# Side-chain changes in a nanobody against TnpV

The target was the TnpV protein: MKIKYHKVGDYYYPNLEINKDKVHLSKYGRMKLIFMKEYQKGLYFKLLSTNELNNYLQTIDVEASELYDQLLVDFKKKRNITGNMKEKNQMLWIQEMNNVEICIDELIKNEVIYA

The starting nanobody, numbered sequentially along its chain, was: QVQLVESGGGLVQAGGSLRLSCAVSGRTLLNFIIGWFRQAPGKEREFVAGIRWYLETTYVADSAKGRFTISRDNAKNSVYLQMDSLKPEDTALYYCAAGRLHRIPNVDDPEDYAYWGQGTQVTVSS

In silico complex, binder last:
Amino acid sequence: MKIKYHKVGDYYYPNLEINKDKVHLSKYGRMKLIFMKEYQKGLYFKLLSTNELNNYLQTIDVEASELYDQLLVDFKKKRNITGNMKEKNQMLWIQEMNNVEICIDELIKNEVIYA
Amino acid sequence: QVQLVESGGGLVQAGGSLRLSCAVSGRTLLNFIIGWFRQAPGKEREFVAGIRWYLETTYVADSAKGRFTISRDNAKNSVYLQMDSLKPEDTALYYCAAGRLHRIPNVDDPEDYAYWGQGTQVTVSS
């Protein structure tokens, strides 16, 4: 969700048009929320009190997803995981893809969520 | 640690161009943003432009849109700020800064950046 601002004199105030629509978070956004509530309470309450928490968490989801997609491309190149491999040895391809996905998940957790 | 070294500042006439460089060294910067900030005398530090290190997504302040371009050179581990159509109000000390993007709710807040260079002076004469 994007928060717009309007000016009153020398000060800016948020335009709050939010109704009760639900915020949809992916795995990483939900993990970040849990981590913030337990280990980053100052940031959590700051964003909650300024009505920016949901927007921030959606940003985290987007950041994590973009990193995931690019890391997947880069890992497949580095480890030479190809469509030909999938055709000739599907079990090996599945094992390599699972290993890559585990590595990517740990990188995102360590560099975005738990950091 | 992350180390940042700016270069490329100087004196230039209004309407001219200048390219600032920020050499980045240290650890892997997977979810880092590299930002350029500037501070004119008597004013607060102001965001100019930023770039996500790994993905190269860019952010440019309204005051710089259309005039400044931020880019990354992977081979030189450097970030560049190309400044075109310079104005006297662009005169400032320019800083390169780095921070973890996920810890920065607003990319234009200098308080959220953990690493800072020493700064390079840009002076735009009339």

Every structure and binding outcome here came from computation, and nothing was measured.

1. Swapping in R27Q left predicted binding about level with the parent, the best design so far. Arg27, in the binder's CDR1 loop, had formed a salt bridge with target Glu111. Neutral glutamine found no lasting partner, and the nanobody shifted on the target. The bridge seemed dispensable, but with nothing gained, the starting design remained the parent.

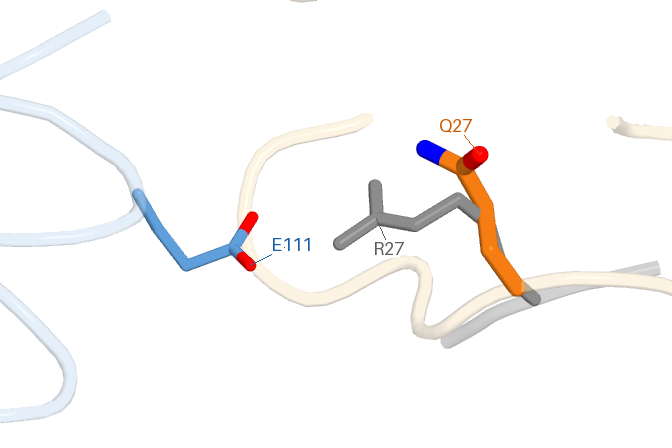
R27Q beside target Glu111, with the old side chain in gray, the new one in orange and the target residue in blue. Each close-up shows one of several predicted models, with close polar atoms joined by dashes; the text goes by what most predictions agree on, which may be fewer bonds.

2. The way I read the prediction, Y54S was a large loss for binding. Tyr54 in CDR2 had rested against target Leu67, Gln70 and Leu71 while hydrogen bonding to Asp74. With serine, the nanobody could not be placed reliably. Serine kept a hydroxyl, but probably lacked the reach and surface to cover that stretch of helix.

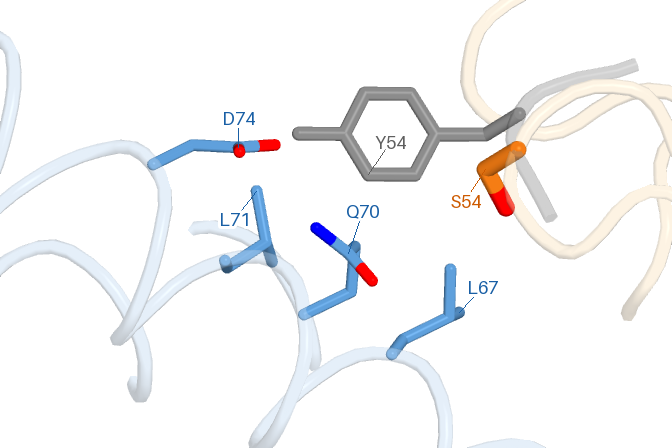
Y54S laid onto the parent's pose, with target Leu67, Gln70, Leu71 and Asp74.

3. The Y54G change severely compromised predicted affinity. Glycine removed both the ring that lay against the target's leucines and the hydroxyl that reached its Asp74, and no convincing complex emerged. Added loop flexibility may have contributed, though the missing side chain was the simpler explanation.

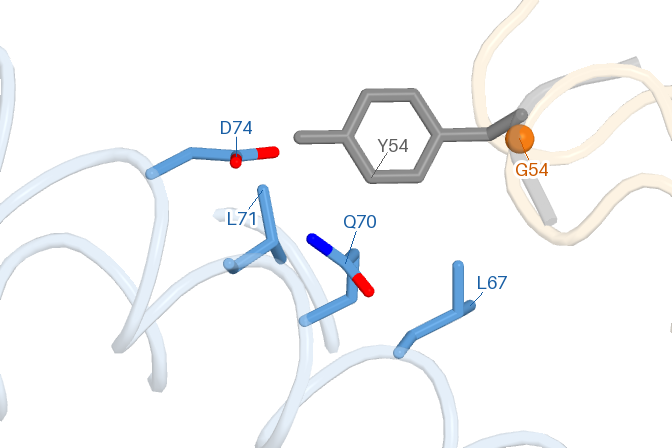
Y54G overlaid on the parent's pose, near target Leu67, Gln70, Leu71 and Asp74.

4. When L30F was introduced, modelled binding weakened. Leu30 in CDR1 had nestled against target Leu67, Leu71 and Glu111, whereas the variant's placement was uncertain. Phenylalanine is also hydrophobic, so its larger, flatter shape was the likely problem.

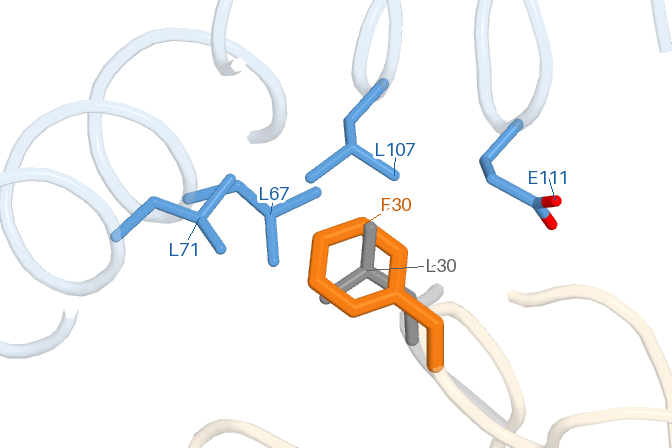
L30F among target Leu67, Leu71, Leu107 and Glu111.

5. Swapping in H102R made a much weaker predicted binder. His102 in CDR3 had touched target Ile60 and Ala115 and made a backbone hydrogen bond to Tyr56. Arginine gave no dependable binding geometry, perhaps because a long, charged side chain was a poor match for those nonpolar neighbors.

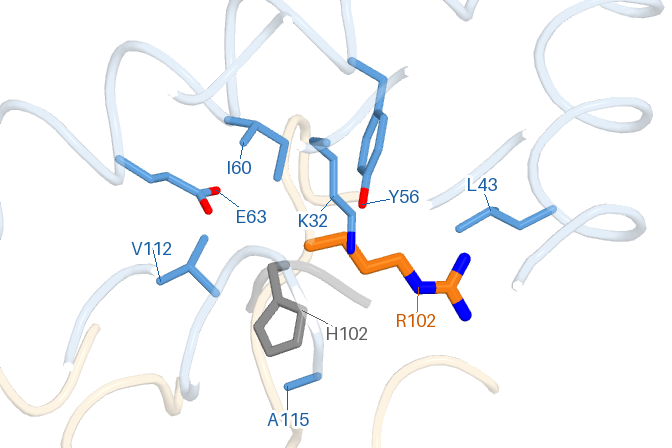
H102R laid onto the parent's pose, with target Lys32, Leu43, Tyr56, Ile60, Glu63, Val112 and Ala115.

6. As I saw it, L55K was a major loss for computed binding. Leu55 in CDR2 had lain across target Glu66, Leu67 and Gln70. Lysine might have paired with the glutamate, but the complex became too uncertain to show any such pairing. The site apparently valued leucine's fit over a complementary charge.

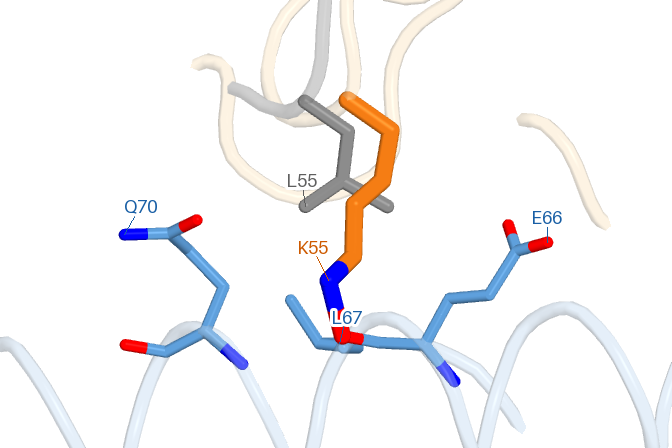
L55K next to target Glu66, Leu67 and Gln70.

7. The Y54L change sharply reduced expected affinity and left no trustworthy pose. Leucine offered hydrophobic surface for target Leu67 and Leu71, but had neither tyrosine's flat ring nor a hydroxyl for Asp74. Greasiness alone seemed insufficient, and the starting design was still the parent.

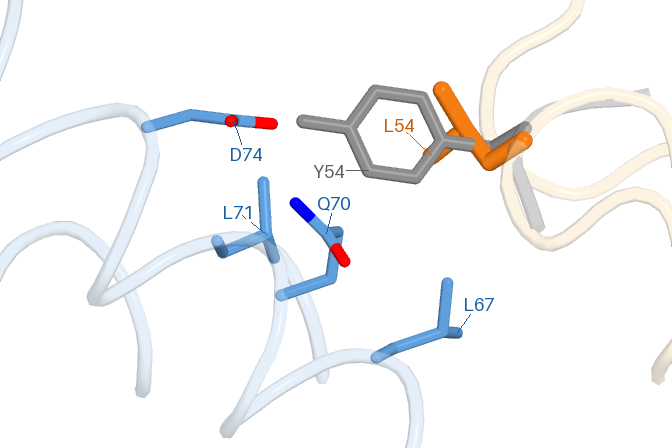
Y54L superimposed on the parent's pose, with target Leu67, Gln70, Leu71 and Asp74.

8. With N31A introduced, predicted binding improved, and this variant became the parent. Asn31 in CDR1 had contacted target Leu67 and Val112, while alanine sat against Glu111 instead. A small methyl group may have fitted more easily, while avoiding the cost of burying a polar amide beside hydrophobic residues.

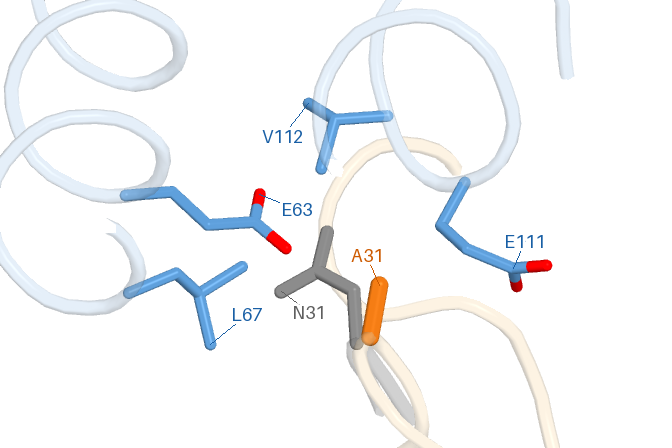
N31A with target Glu63, Leu67, Glu111 and Val112.

9. Swapping in L30D left the nanobody far weaker in the prediction. Leucine's contacts with target Leu67, Leu71 and Glu111 gave way to an unresolved binding arrangement. Aspartate probably suffered twice, bringing a charge to nonpolar surface and a like charge close to the glutamate.

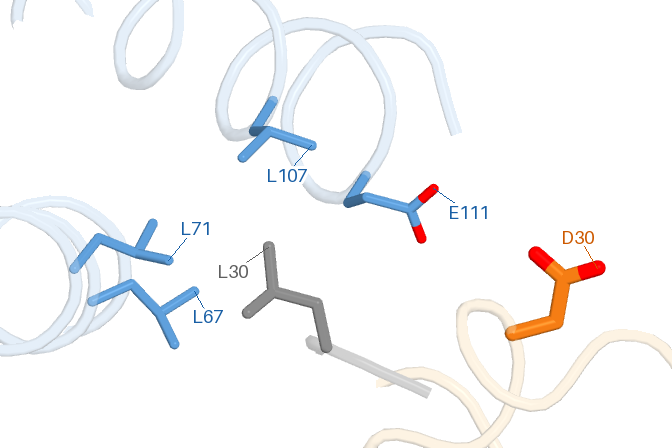
L30D laid onto the parent's pose, among target Leu67, Leu71, Leu107 and Glu111.

10. I read A31V as a loss for modelled binding. Valine touched target Glu111 just as alanine had, but contacts disappeared elsewhere: binder Leu30 with target Leu71, binder Tyr54 with target Leu67, and binder Arg100 with target Ala115. The extra bulk may have nudged the surfaces apart, so alanine stayed.

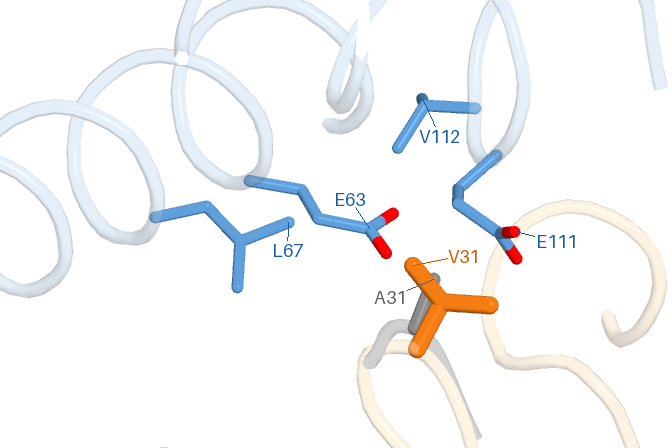
A31V with target Glu63, Leu67, Glu111 and Val112.

11. The L101H change boosted predicted affinity and joined N31A in the parent. Leu101 in CDR3 had simply leaned on target Glu63. Histidine preserved that contact and added a hydrogen bond to the same residue, which plausibly made it a better partner for an acidic side chain.

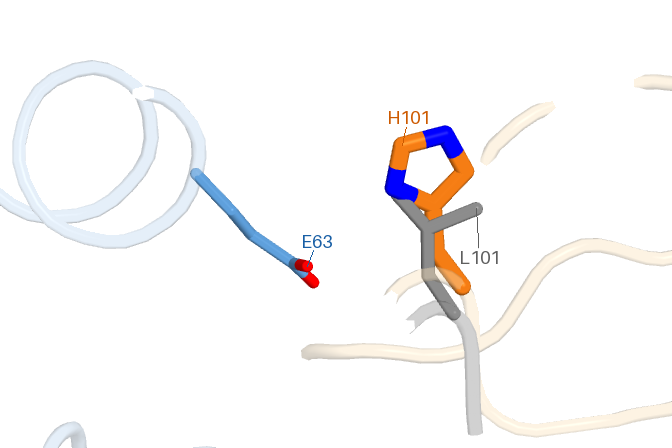
L101H beside target Glu63.

12. When H102F was introduced, computed binding improved, and the change was carried forward. In this parent, His102 had contacted target Ile60 and Val112, with hydrogen bonds from its own backbone to Glu63 and to the backbone of Ala115. Phenylalanine gave up those bonds and settled against Ile60, Glu63 and Val112. Target Glu111 also lost its contact with binder Ala31, along with its salt bridge and backbone hydrogen bond to binder Arg100. A nonpolar ring on a largely hydrophobic patch apparently outweighed those losses.

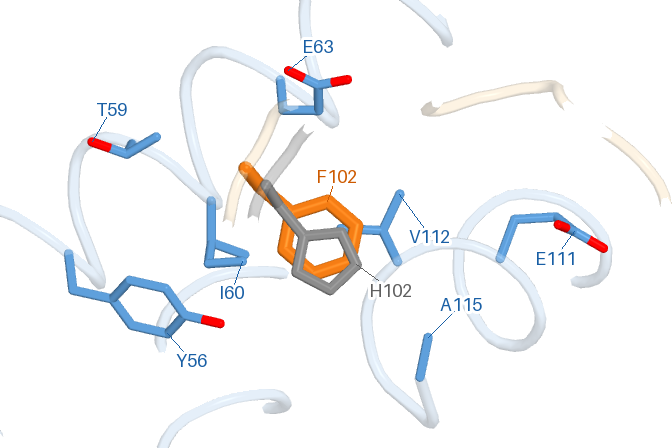
H102F with target Tyr56, Thr59, Ile60, Glu63, Glu111, Val112 and Ala115.

13. Swapping in L30Y produced a much weaker binder by prediction. Tyrosine retained leucine's contacts with target Leu71, Leu107 and Glu111, but lost Leu67, and the nanobody moved. New contacts appeared between binder Arg52 and target Glu63 and between binder Arg103 and target Ala115, while binder Phe102 gained a backbone hydrogen bond to target Tyr56. These did not compensate. As with phenylalanine, an aromatic ring seemed to fit position 30 poorly.

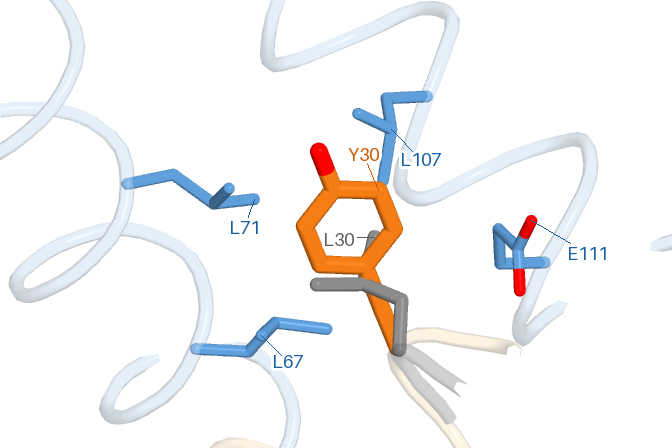
L30Y with the parent laid onto the new pose, near target Leu67, Leu71, Leu107 and Glu111.

14. To my eye, R52L was a heavy loss for predicted binding. Arg52 in CDR2 had formed salt bridges with target Glu63 and Glu66, and the leucine variant had no credible docked position. Unlike the charge at binder position 27, this one appeared important, probably because it offset an acidic patch within the interface.

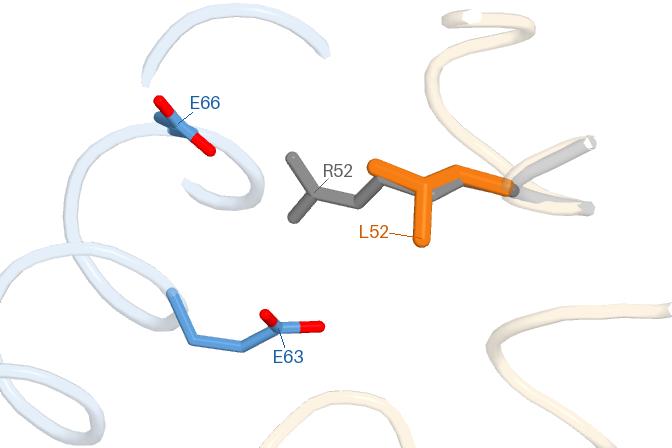
R52L overlaid on the parent's pose, beside target Glu63 and Glu66.

15. The L55I change badly compromised modelled affinity. Isoleucine kept leucine's contacts with target Leu67 and Gln70 but lost Glu66. The nanobody repositioned, and target Ala115 lost both its contact with binder Arg100 and its backbone hydrogen bond with binder Arg103. Because these side chains are isomers, shape was the likely cause: isoleucine branches closer to the backbone.

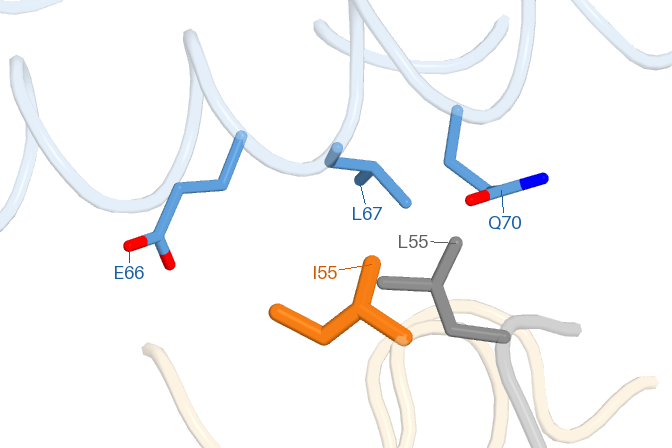
L55I next to target Glu66, Leu67 and Gln70.

16. With Y54F introduced, expected binding fell steeply, and the parent was kept. Phenylalanine preserved the ring that had covered target Leu67, Gln70 and Leu71, yet no reliable complex was predicted. Only the hydroxyl was missing, which suggested that its hydrogen bond to target Asp74 was central to tyrosine's role.

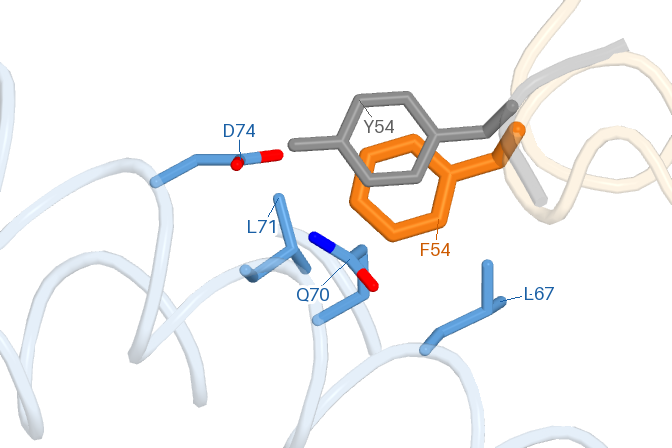
Y54F laid onto the parent's pose, with target Leu67, Gln70, Leu71 and Asp74.

The best design carried N31A+L101H+H102F and was predicted to bind far better than the start: QVQLVESGGGLVQAGGSLRLSCAVSGRTLLAFIIGWFRQAPGKEREFVAGIRWYLETTYVADSAKGRFTISRDNAKNSVYLQMDSLKPEDTALYYCAAGRHFRIPNVDDPEDYAYWGQGTQVTVSS

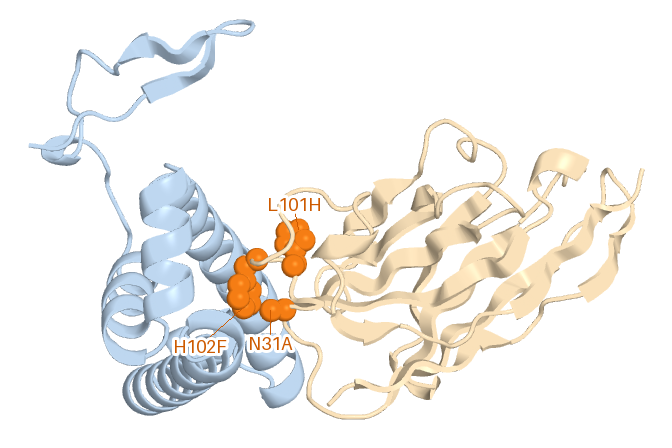
The final complex, with the target in pale blue, the binder in pale orange and the side chains of N31A+L101H+H102F as orange spheres.

Overall, the predictions favored a close fit around target Leu67 and Leu71, supplied by binder Leu30, Tyr54 and Leu55. Position 54 appeared to need tyrosine's ring and hydroxyl together to reach target Asp74, while leucine beat every alternative tried at 30 and 55. Nearby, position 31 did best with a small alanine.

Against the target's acidic Glu63 and Glu66, the models preferred a positive arginine at binder position 52, supported by a histidine at 101 that hydrogen bonded to Glu63. The patch at target Ile60 and Val112 favored a nonpolar aromatic ring at binder position 102.

The changes to avoid in the binder, by these predictions, were aromatic or acidic residues at 30, extra bulk at 31, loss of the arginine at 52 or tyrosine at 54, lysine or isoleucine at 55, and arginine at 102. Salt bridges to target Glu111 seemed expendable, whereas even conservative changes at binder positions 54 and 55 carried a large predicted cost.